# Nanobody variants against a bacterial alkylhydroperoxidase

The target was a bacterial alkylhydroperoxidase: MSTRVNHFKVTPALVKSLSELSMATGNTSIAPTLKHLIDIRVSQLNGCTFCLDMHTKEAKIDGERELRIYHLSAWRESPLFSAREKAALAFAEALTRINEHGVSDALYRSLAEHFSETEIAELNFVIAVINTWNRLQITSRAVPGSMDAAYGLNKANLE

The starting nanobody, numbered sequentially along its chain, was: QVQLVESGGGLVQPGGSLRLSCAASGFTPNTLLETWVRQAPGKGPEWIATIYRKGVIAYDDSTKGRFTISRDNAKNTLYLQMTSLKPEDTALYYCAKIGSLVGLTLELLLNYRGPGTQVTVSS

Computed backbone of the complex, before any changes:
Amino acid sequence: MSTRVNHFKVTPALVKSLSELSMATGNTSIAPTLKHLIDIRVSQLNGCTFCLDMHTKEAKIDGERELRIYHLSAWRESPLFSAREKAALAFAEALTRINEHGVSDALYRSLAEHFSETEIAELNFVIAVINTWNRLQITSRAVPGSMDAAYGLNKANLE
Amino acid sequence: QVQLVESGGGLVQPGGSLRLSCAASGFTPNTLLETWVRQAPGKGPEWIATIYRKGVIAYDDSTKGRFTISRDNAKNTLYLQMTSLKPEDTALYYCAKIGSLVGLTLELLLNYRGPGTQVTVSS
């Protein structure tokens, strides 16, 4: 029960615009599996428990291996992720911590080895959108699991 | 762009049955889930049921056992079979196809729906 601003109530037009962009990232060439990994990892980095809770359940319902989810916080050392997935995760971390090193030429070359120019742009939007939602949900202190019944997320069996 | 059109509503007596349909046209890539929501006059939206792309199904407890969600992928159509209808089921019924759960609420879900189909249960 948050005593903070509810963006959905007080700024519904802005939330609607962000939601439209969010849904557009679902209509890209980026596979749902990869999008789930990005949504989870970015939410870990930003400490957004509402988003982390939601996207972990989403990934499990969509068939993701629990062990890959458990390894995600240490993805660089894990053999469970492909080189393509690691390039995307490195991009997600660089964009989330953008003030540390930006997006280096070495990182961009690594992305280009695995992704087309269009896919790199689409990844950028996926990453930007989850970062934006993390900020809103952290500010509002959104309660993890509060939307589970509405979207059937309790079927992930992660009580 | 994807268009959703609900149909199958109407006037029915208490205890009756209806099957609602939601026909989708256009490309629906990476749809994560498909859902039914209803809204009675003067009330907030009420979630009914959801089916994920891998077939996991969830129901709201209040309609569980009376309402059944299903889909026909060949026809790109979502269904809601309603039985044992009650006057309190009177509402405008909407479907939605959702590609991301990031920050969505029932209020926002209504922004990504079709025009709805009216179900009226009265004697």

All structures and effects on binding described here were computed, so they are presumably reasonable guesses and not measurements.

1. Changing Leu104 to Ile in the nanobody's CDR3 left the ranking about level with the starting design, which served as the template (the best design so far). Leu104 hydrogen-bonded to target Tyr151 through its backbone. Ile kept that bond and added packing against target Met23. A backbone bond can survive a swap between similar side chains, which probably explains the tolerance. The extra packing brought no clear advantage, and Leu stayed.

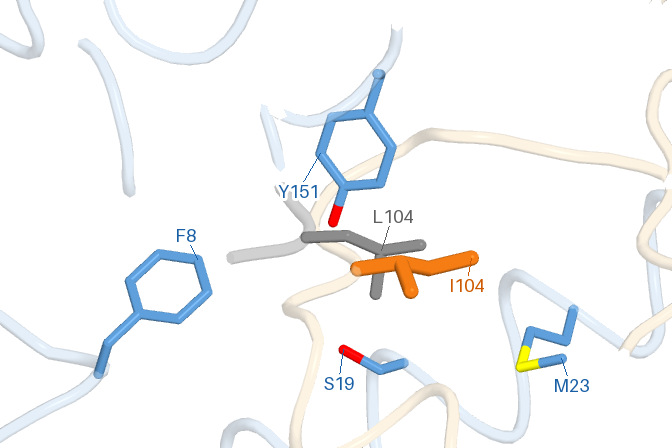
Leu104 to Ile, with the old side chain in gray, the new one in orange, and target Phe8, Ser19, Met23 and Tyr151 in blue. Throughout, dashed lines are the polar contacts of just the one model drawn; some don't hold up in repeat predictions, and the text doesn't count them.

2. The candidate with Leu101 to Tyr, also in CDR3, ranked lower than the template. Leu had rested against target Glu58. Tyr touched target Met54, Glu58, Tyr151 and Leu153, made a backbone hydrogen bond to Glu58, and bonded to the backbone of Tyr151. These richer contacts did not explain the result, although fitting a larger, more polar side chain there may have carried a cost. The edit was dropped.

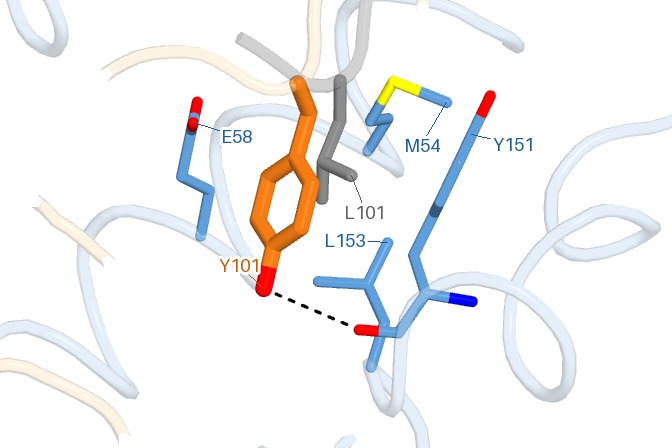
Leu101 to Tyr, shown with target Met54, Glu58, Tyr151 and Leu153.

3. In CDR1, Leu33 to Val made no appreciable difference in the prediction. Neither residue kept up a contact with the target, so shortening this hydrophobic side chain apparently took nothing from the interface and added nothing to it. The template was unchanged.

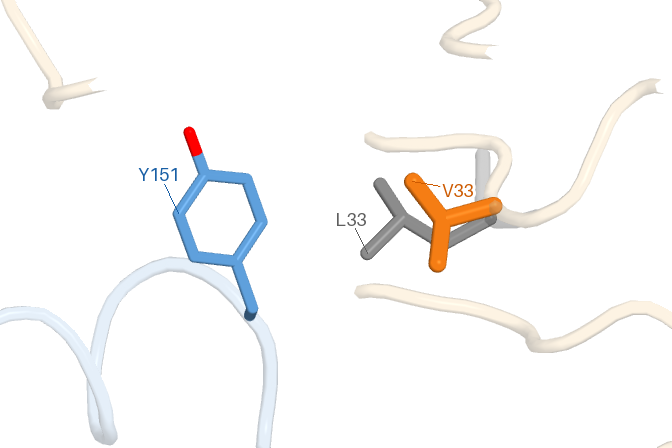
Leu33 to Val, shown with target Tyr151.

4. With Tyr52 to Asn in CDR2, the candidate came out far behind in the prediction. In the template, Tyr52 packed against target Ile61 and hydrogen-bonded to the backbone of target Tyr151. The Asn variant could not be placed on the target with confidence, so its contacts were unknown. Asn can form hydrogen bonds, but it probably lacked the reach and the broad nonpolar face of Tyr, which was retained.

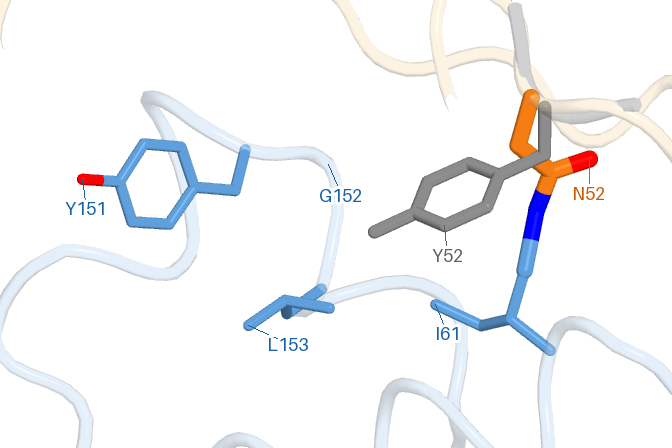
Tyr52 to Asn beside target Ile61, Tyr151, Gly152 and Leu153.

5. Gly103 to Leu in CDR3 performed about the same as the template in silico. Gly had only grazed target Trp133, whereas Leu packed against it and target Met54 and made a backbone hydrogen bond to target Ser19. The nanobody's framework residue Trp47 also gained contact with target Gly152. In CDR1, however, Asn30 lost its bond to the backbone of target Thr28 and its packing against Pro32, and Leu32 came away from target Glu58. The gains and losses may have cancelled, and the edit was not kept.

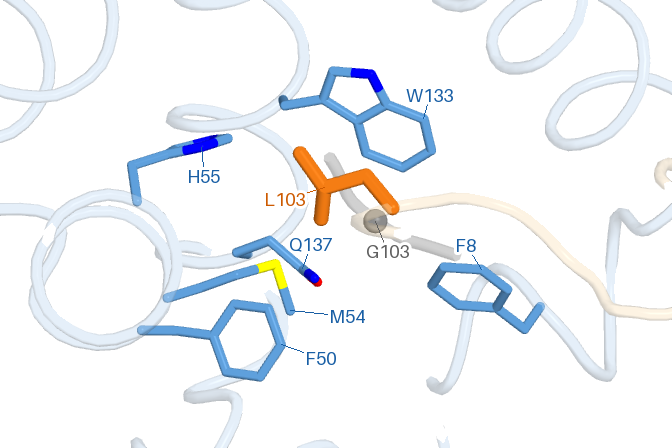
Gly103 to Leu among target Phe8, Phe50, Met54, His55, Trp133 and Gln137.

6. The edit Tyr52 to Lys was predicted to impair binding severely. No reliable binding arrangement emerged to compare with the Tyr contacts at target Ile61 and Tyr151. Lys is long, so reach alone seemed insufficient: a flexible, charged chain is probably a poor substitute for a rigid ring lying against Ile. The template kept Tyr52.

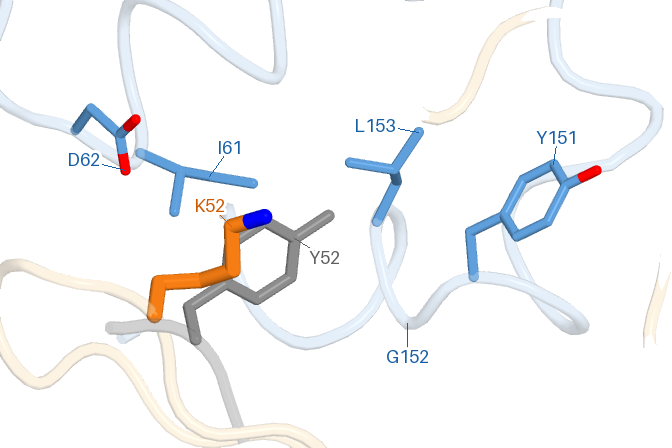
Tyr52 to Lys, with target Ile61, Asp62, Tyr151, Gly152 and Leu153.

7. Leu101 to Asn underperformed the template in silico. Leu had packed against target Glu58, while the Asn complex was too uncertain for contacts to be assigned. Asn is close to Leu in size but much more polar. Together with the Tyr result, this suggested that the position suited a medium-sized, purely nonpolar side chain, and Leu remained.

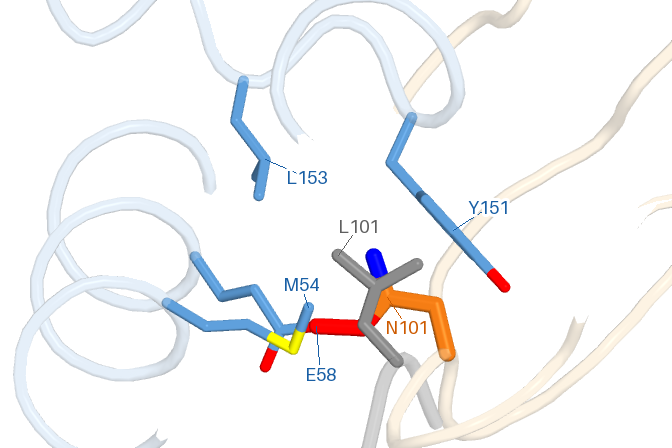
Leu101 to Asn near target Met54, Glu58, Tyr151 and Leu153.

8. The candidate carrying Gly99 to Thr in CDR3 ranked higher than the template. Gly had made no consistent contact with the target. Thr hydrogen-bonded to the backbone of target Met23 and packed against Gly26 in the same helix. Nearby, nanobody Ser100 gained packing against target Met23, as did nanobody Leu108 against target Lys16. A helical Gly leaves the neighbouring backbone accessible, which may suit a short side chain with a hydroxyl, and Thr may also have steadied the loop. This candidate became the template.

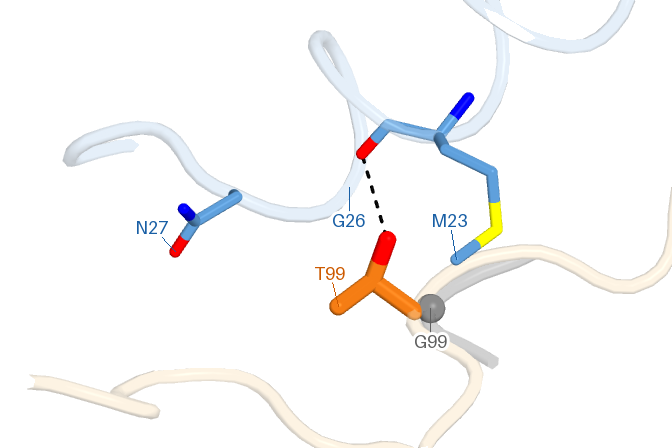
Gly99 to Thr, shown with target Met23, Gly26 and Asn27.

9. When Leu104 to His was made on the new template, the modelled interface deteriorated. Here Leu both packed against target Tyr151 and made a backbone bond to it. His kept the bond but lay against target Ser22 and Met23 instead, and the nanobody shifted. Its Thr99 gained contact with target Asn27, its Ser100 bonded to target Glu58, and its Val102 reached target Met54. Meanwhile its Asn30 lost backbone partners at target Gly26 and Thr28, along with packing against Pro32. The polar ring may have repositioned CDR3 at the expense of CDR1, and the edit was discarded.

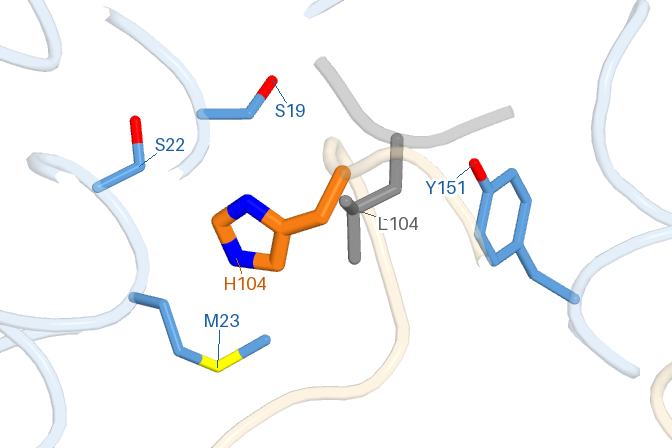
Leu104 to His alongside target Ser19, Ser22, Met23 and Tyr151.

10. Glu34 to Met in CDR1 came out roughly even with the template in the prediction. Neither side chain engaged the target consistently. Nanobody Asn30 picked up a hydrogen bond to the backbone of target Ile30, but to no evident benefit. The charge at position 34 seemed to matter little to the interface, and Glu stayed.

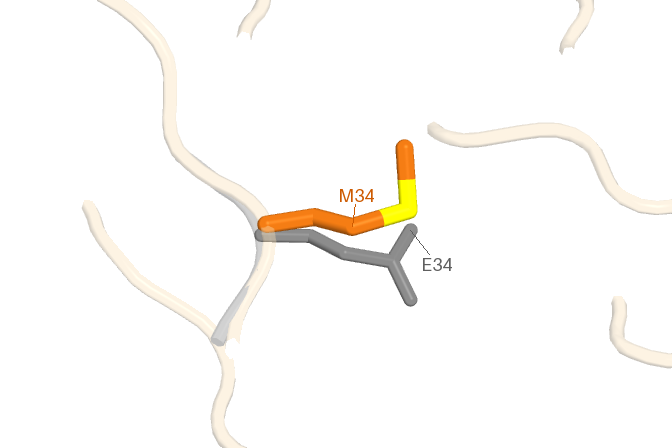
Glu34 to Met, with no target residue close enough to be drawn.

11. Arg53 to Phe in CDR2 ranked far lower than the template. Arg had packed against target Pro32 and Asp62 and formed a salt bridge with the latter, while Phe made no lasting contact. Nanobody Ser100 gained a hydrogen bond to target Lys35, but nanobody Gly103 lost its backbone bond to target Ser19. A neutral ring cannot balance a carboxylate's charge, so the missing salt bridge was a likely cause. Arg was kept.

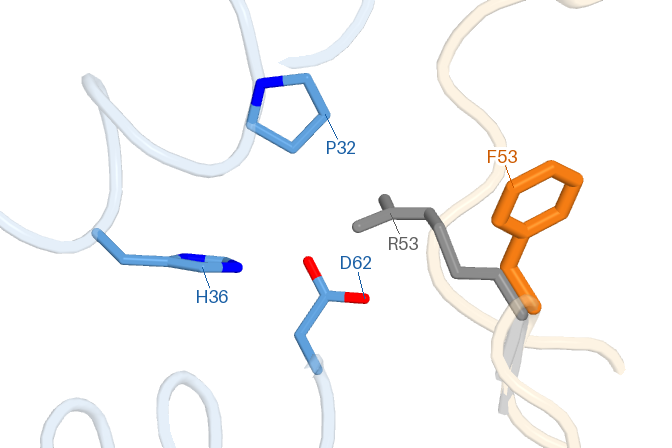
Arg53 to Phe, shown with target Pro32, His36 and Asp62.

12. The edit Val102 to Glu in CDR3 was predicted to improve binding. Val had packed against target His55 and Trp133. Glu preserved that packing, extended it to target Ser22, hydrogen-bonded to Ser22 and His55, and made a backbone bond to target Ser19. Nanobody Leu101 gained a backbone bond to target Tyr151, while framework Trp47 lost contact with target Ala149 and Ala150. The carbon stem of Glu probably stood in for Val while its carboxylate reached polar partners, apparently outweighing the like charge of nearby target Asp39. The edit joined Thr99 in the template.

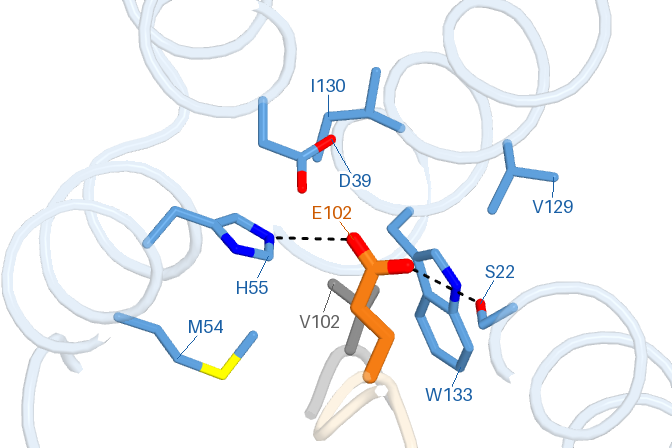
Val102 to Glu among target Ser22, Asp39, Met54, His55, Val129, Ile130 and Trp133.

13. With Tyr52 to Asp, the candidate underperformed the updated template by a wide margin in silico. Tyr had still been contacting target Ile61 and the backbone of target Tyr151, whereas the Asp variant had no dependable position on the target. A short, charged side chain presumably could neither cover Ile61 nor replace the Tyr hydroxyl as a hydrogen-bond donor. The edit was rejected.

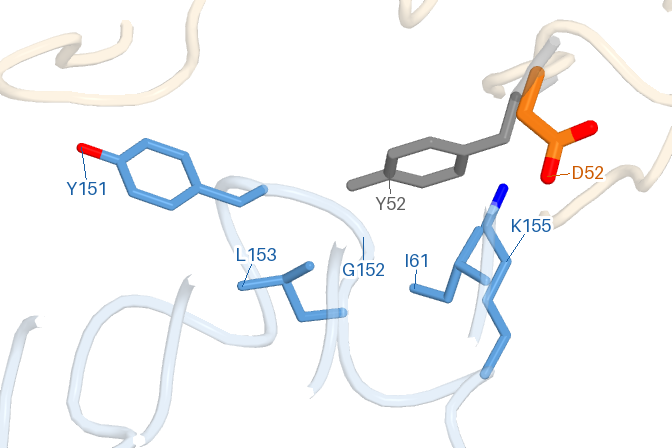
Tyr52 to Asp near target Ile61, Tyr151, Gly152, Leu153 and Lys155.

14. Late in CDR3, Asn111 to Pro came out behind in the prediction. Both residues only brushed target Lys16 and Glu20, so the differences lay elsewhere. Nanobody Leu101 and Tyr112 gained packing against target Met54 and Glu20, respectively, but nanobody Glu102 lost its packing against target Ser22, and Gly103 its backbone bond to target Ser19. Pro restricts backbone geometry and may have disturbed the loop from a distance. Asn remained in the template.

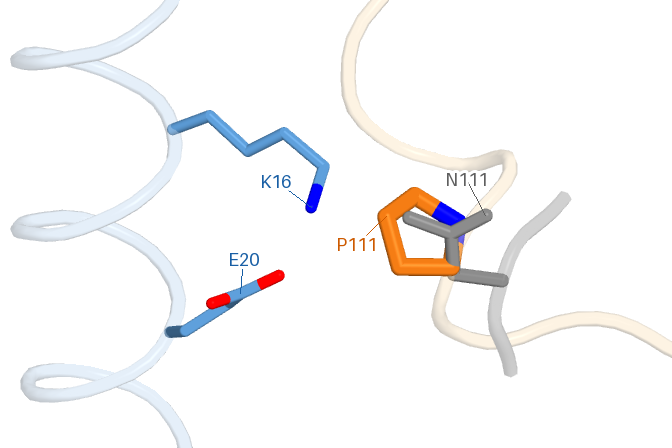
Asn111 to Pro, shown with target Lys16 and Glu20.

15. The modelled interface deteriorated sharply with Ser100 to Pro in CDR3. Ser had sat against target Ser22 and Met23, whereas Pro made only glancing contact with target Lys35 and Glu58. Nanobody Leu101 lost its backbone bond to target Tyr151, and nanobody Glu102 lost its hydrogen bonds to target Ser19 and Ser22. A new salt bridge from Glu102 to target Lys35 and packing of nanobody Leu32 against target Asp62 did not compensate. Pro probably bent this stretch away from its partners, and the edit was not carried forward.

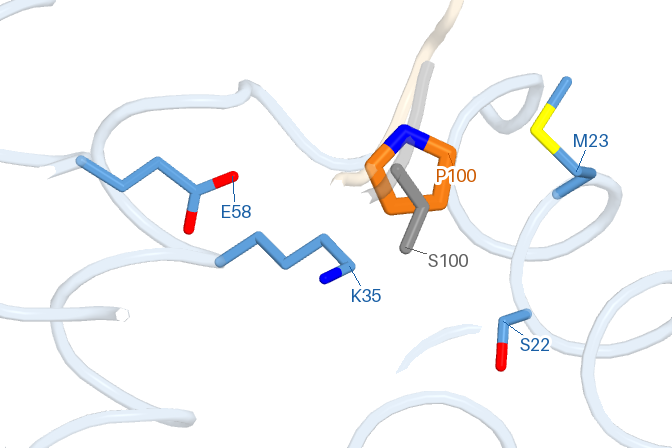
Ser100 to Pro beside target Ser22, Met23, Lys35 and Glu58.

16. The candidate with Tyr52 to Glu ranked much lower than the template. Glu still packed against target Ile61 but lacked the bond to the backbone of target Tyr151. CDR3 also lost backbone bonds, from Leu101 to target Tyr151 and from Glu102 and Gly103 to target Ser19, although nanobody Trp47 and Leu101 gained packing against target Ala150 and Met54, respectively. Touching Ile61 was evidently not enough, and the Tyr ring and hydroxyl may together have helped seat the whole nanobody. The template stood.

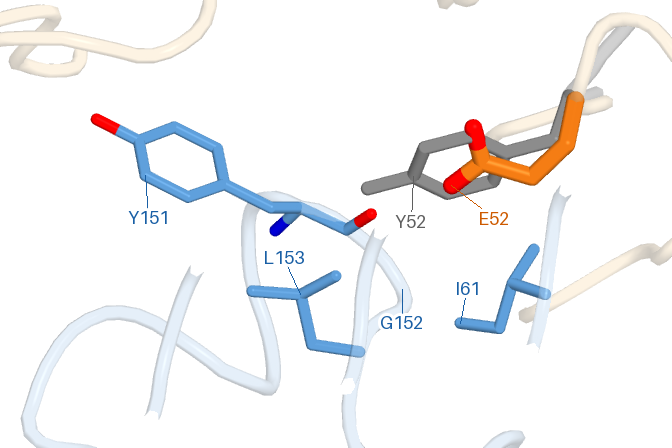
Tyr52 to Glu, shown with target Ile61, Tyr151, Gly152 and Leu153.

The best design overall combined Gly99 to Thr with Val102 to Glu. It ranked far higher than the starting nanobody, and its interface was predicted with confidence. Its sequence was: QVQLVESGGGLVQPGGSLRLSCAASGFTPNTLLETWVRQAPGKGPEWIATIYRKGVIAYDDSTKGRFTISRDNAKNTLYLQMTSLKPEDTALYYCAKITSLEGLTLELLLNYRGPGTQVTVSS

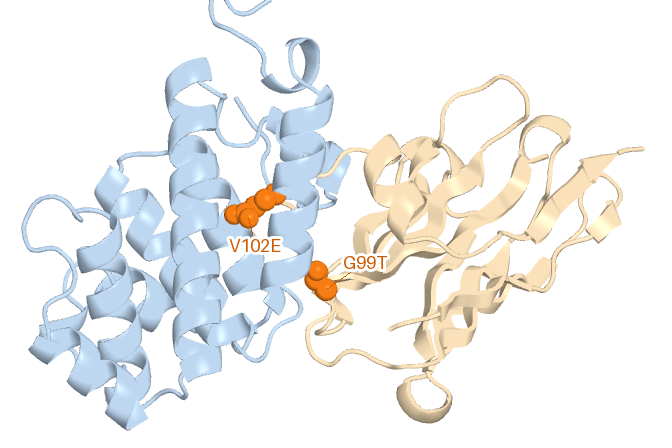
The whole final complex, with the target in pale blue, the nanobody in pale orange, and the changed side chains, Thr99 and Glu102, as orange spheres.

For this target, the predictions favored an interface carried mainly by the nanobody's CDR2 and CDR3, with support from CDR1 Asn30 and Leu32. In CDR2 they favored Tyr at 52, to cover target Ile61 and bond to the Tyr151 backbone, and Arg at 53, to pair with target Asp62. In CDR3 they favored small hydroxyl-bearing residues, Thr99 and Ser100, against the target helix around Met23. These were followed by nonpolar Leu at 101 and by Glu at 102, which could bond to target Ser22 and His55 while still packing against Trp133. An aliphatic residue suited 104, where Leu and Ile ranked alike, and the edits tried at 33, 34 and 103 were neutral.

The predictions argued against trading the nanobody's Tyr52 for a charged or small polar residue, replacing Arg53 with Phe, placing Tyr or Asn at 101 or His at 104, and putting Pro at 111 or especially 100. Added contacts alone were a poor guide. The favored edits supplied hydrogen bonds from CDR3 while leaving the CDR2 anchors in place.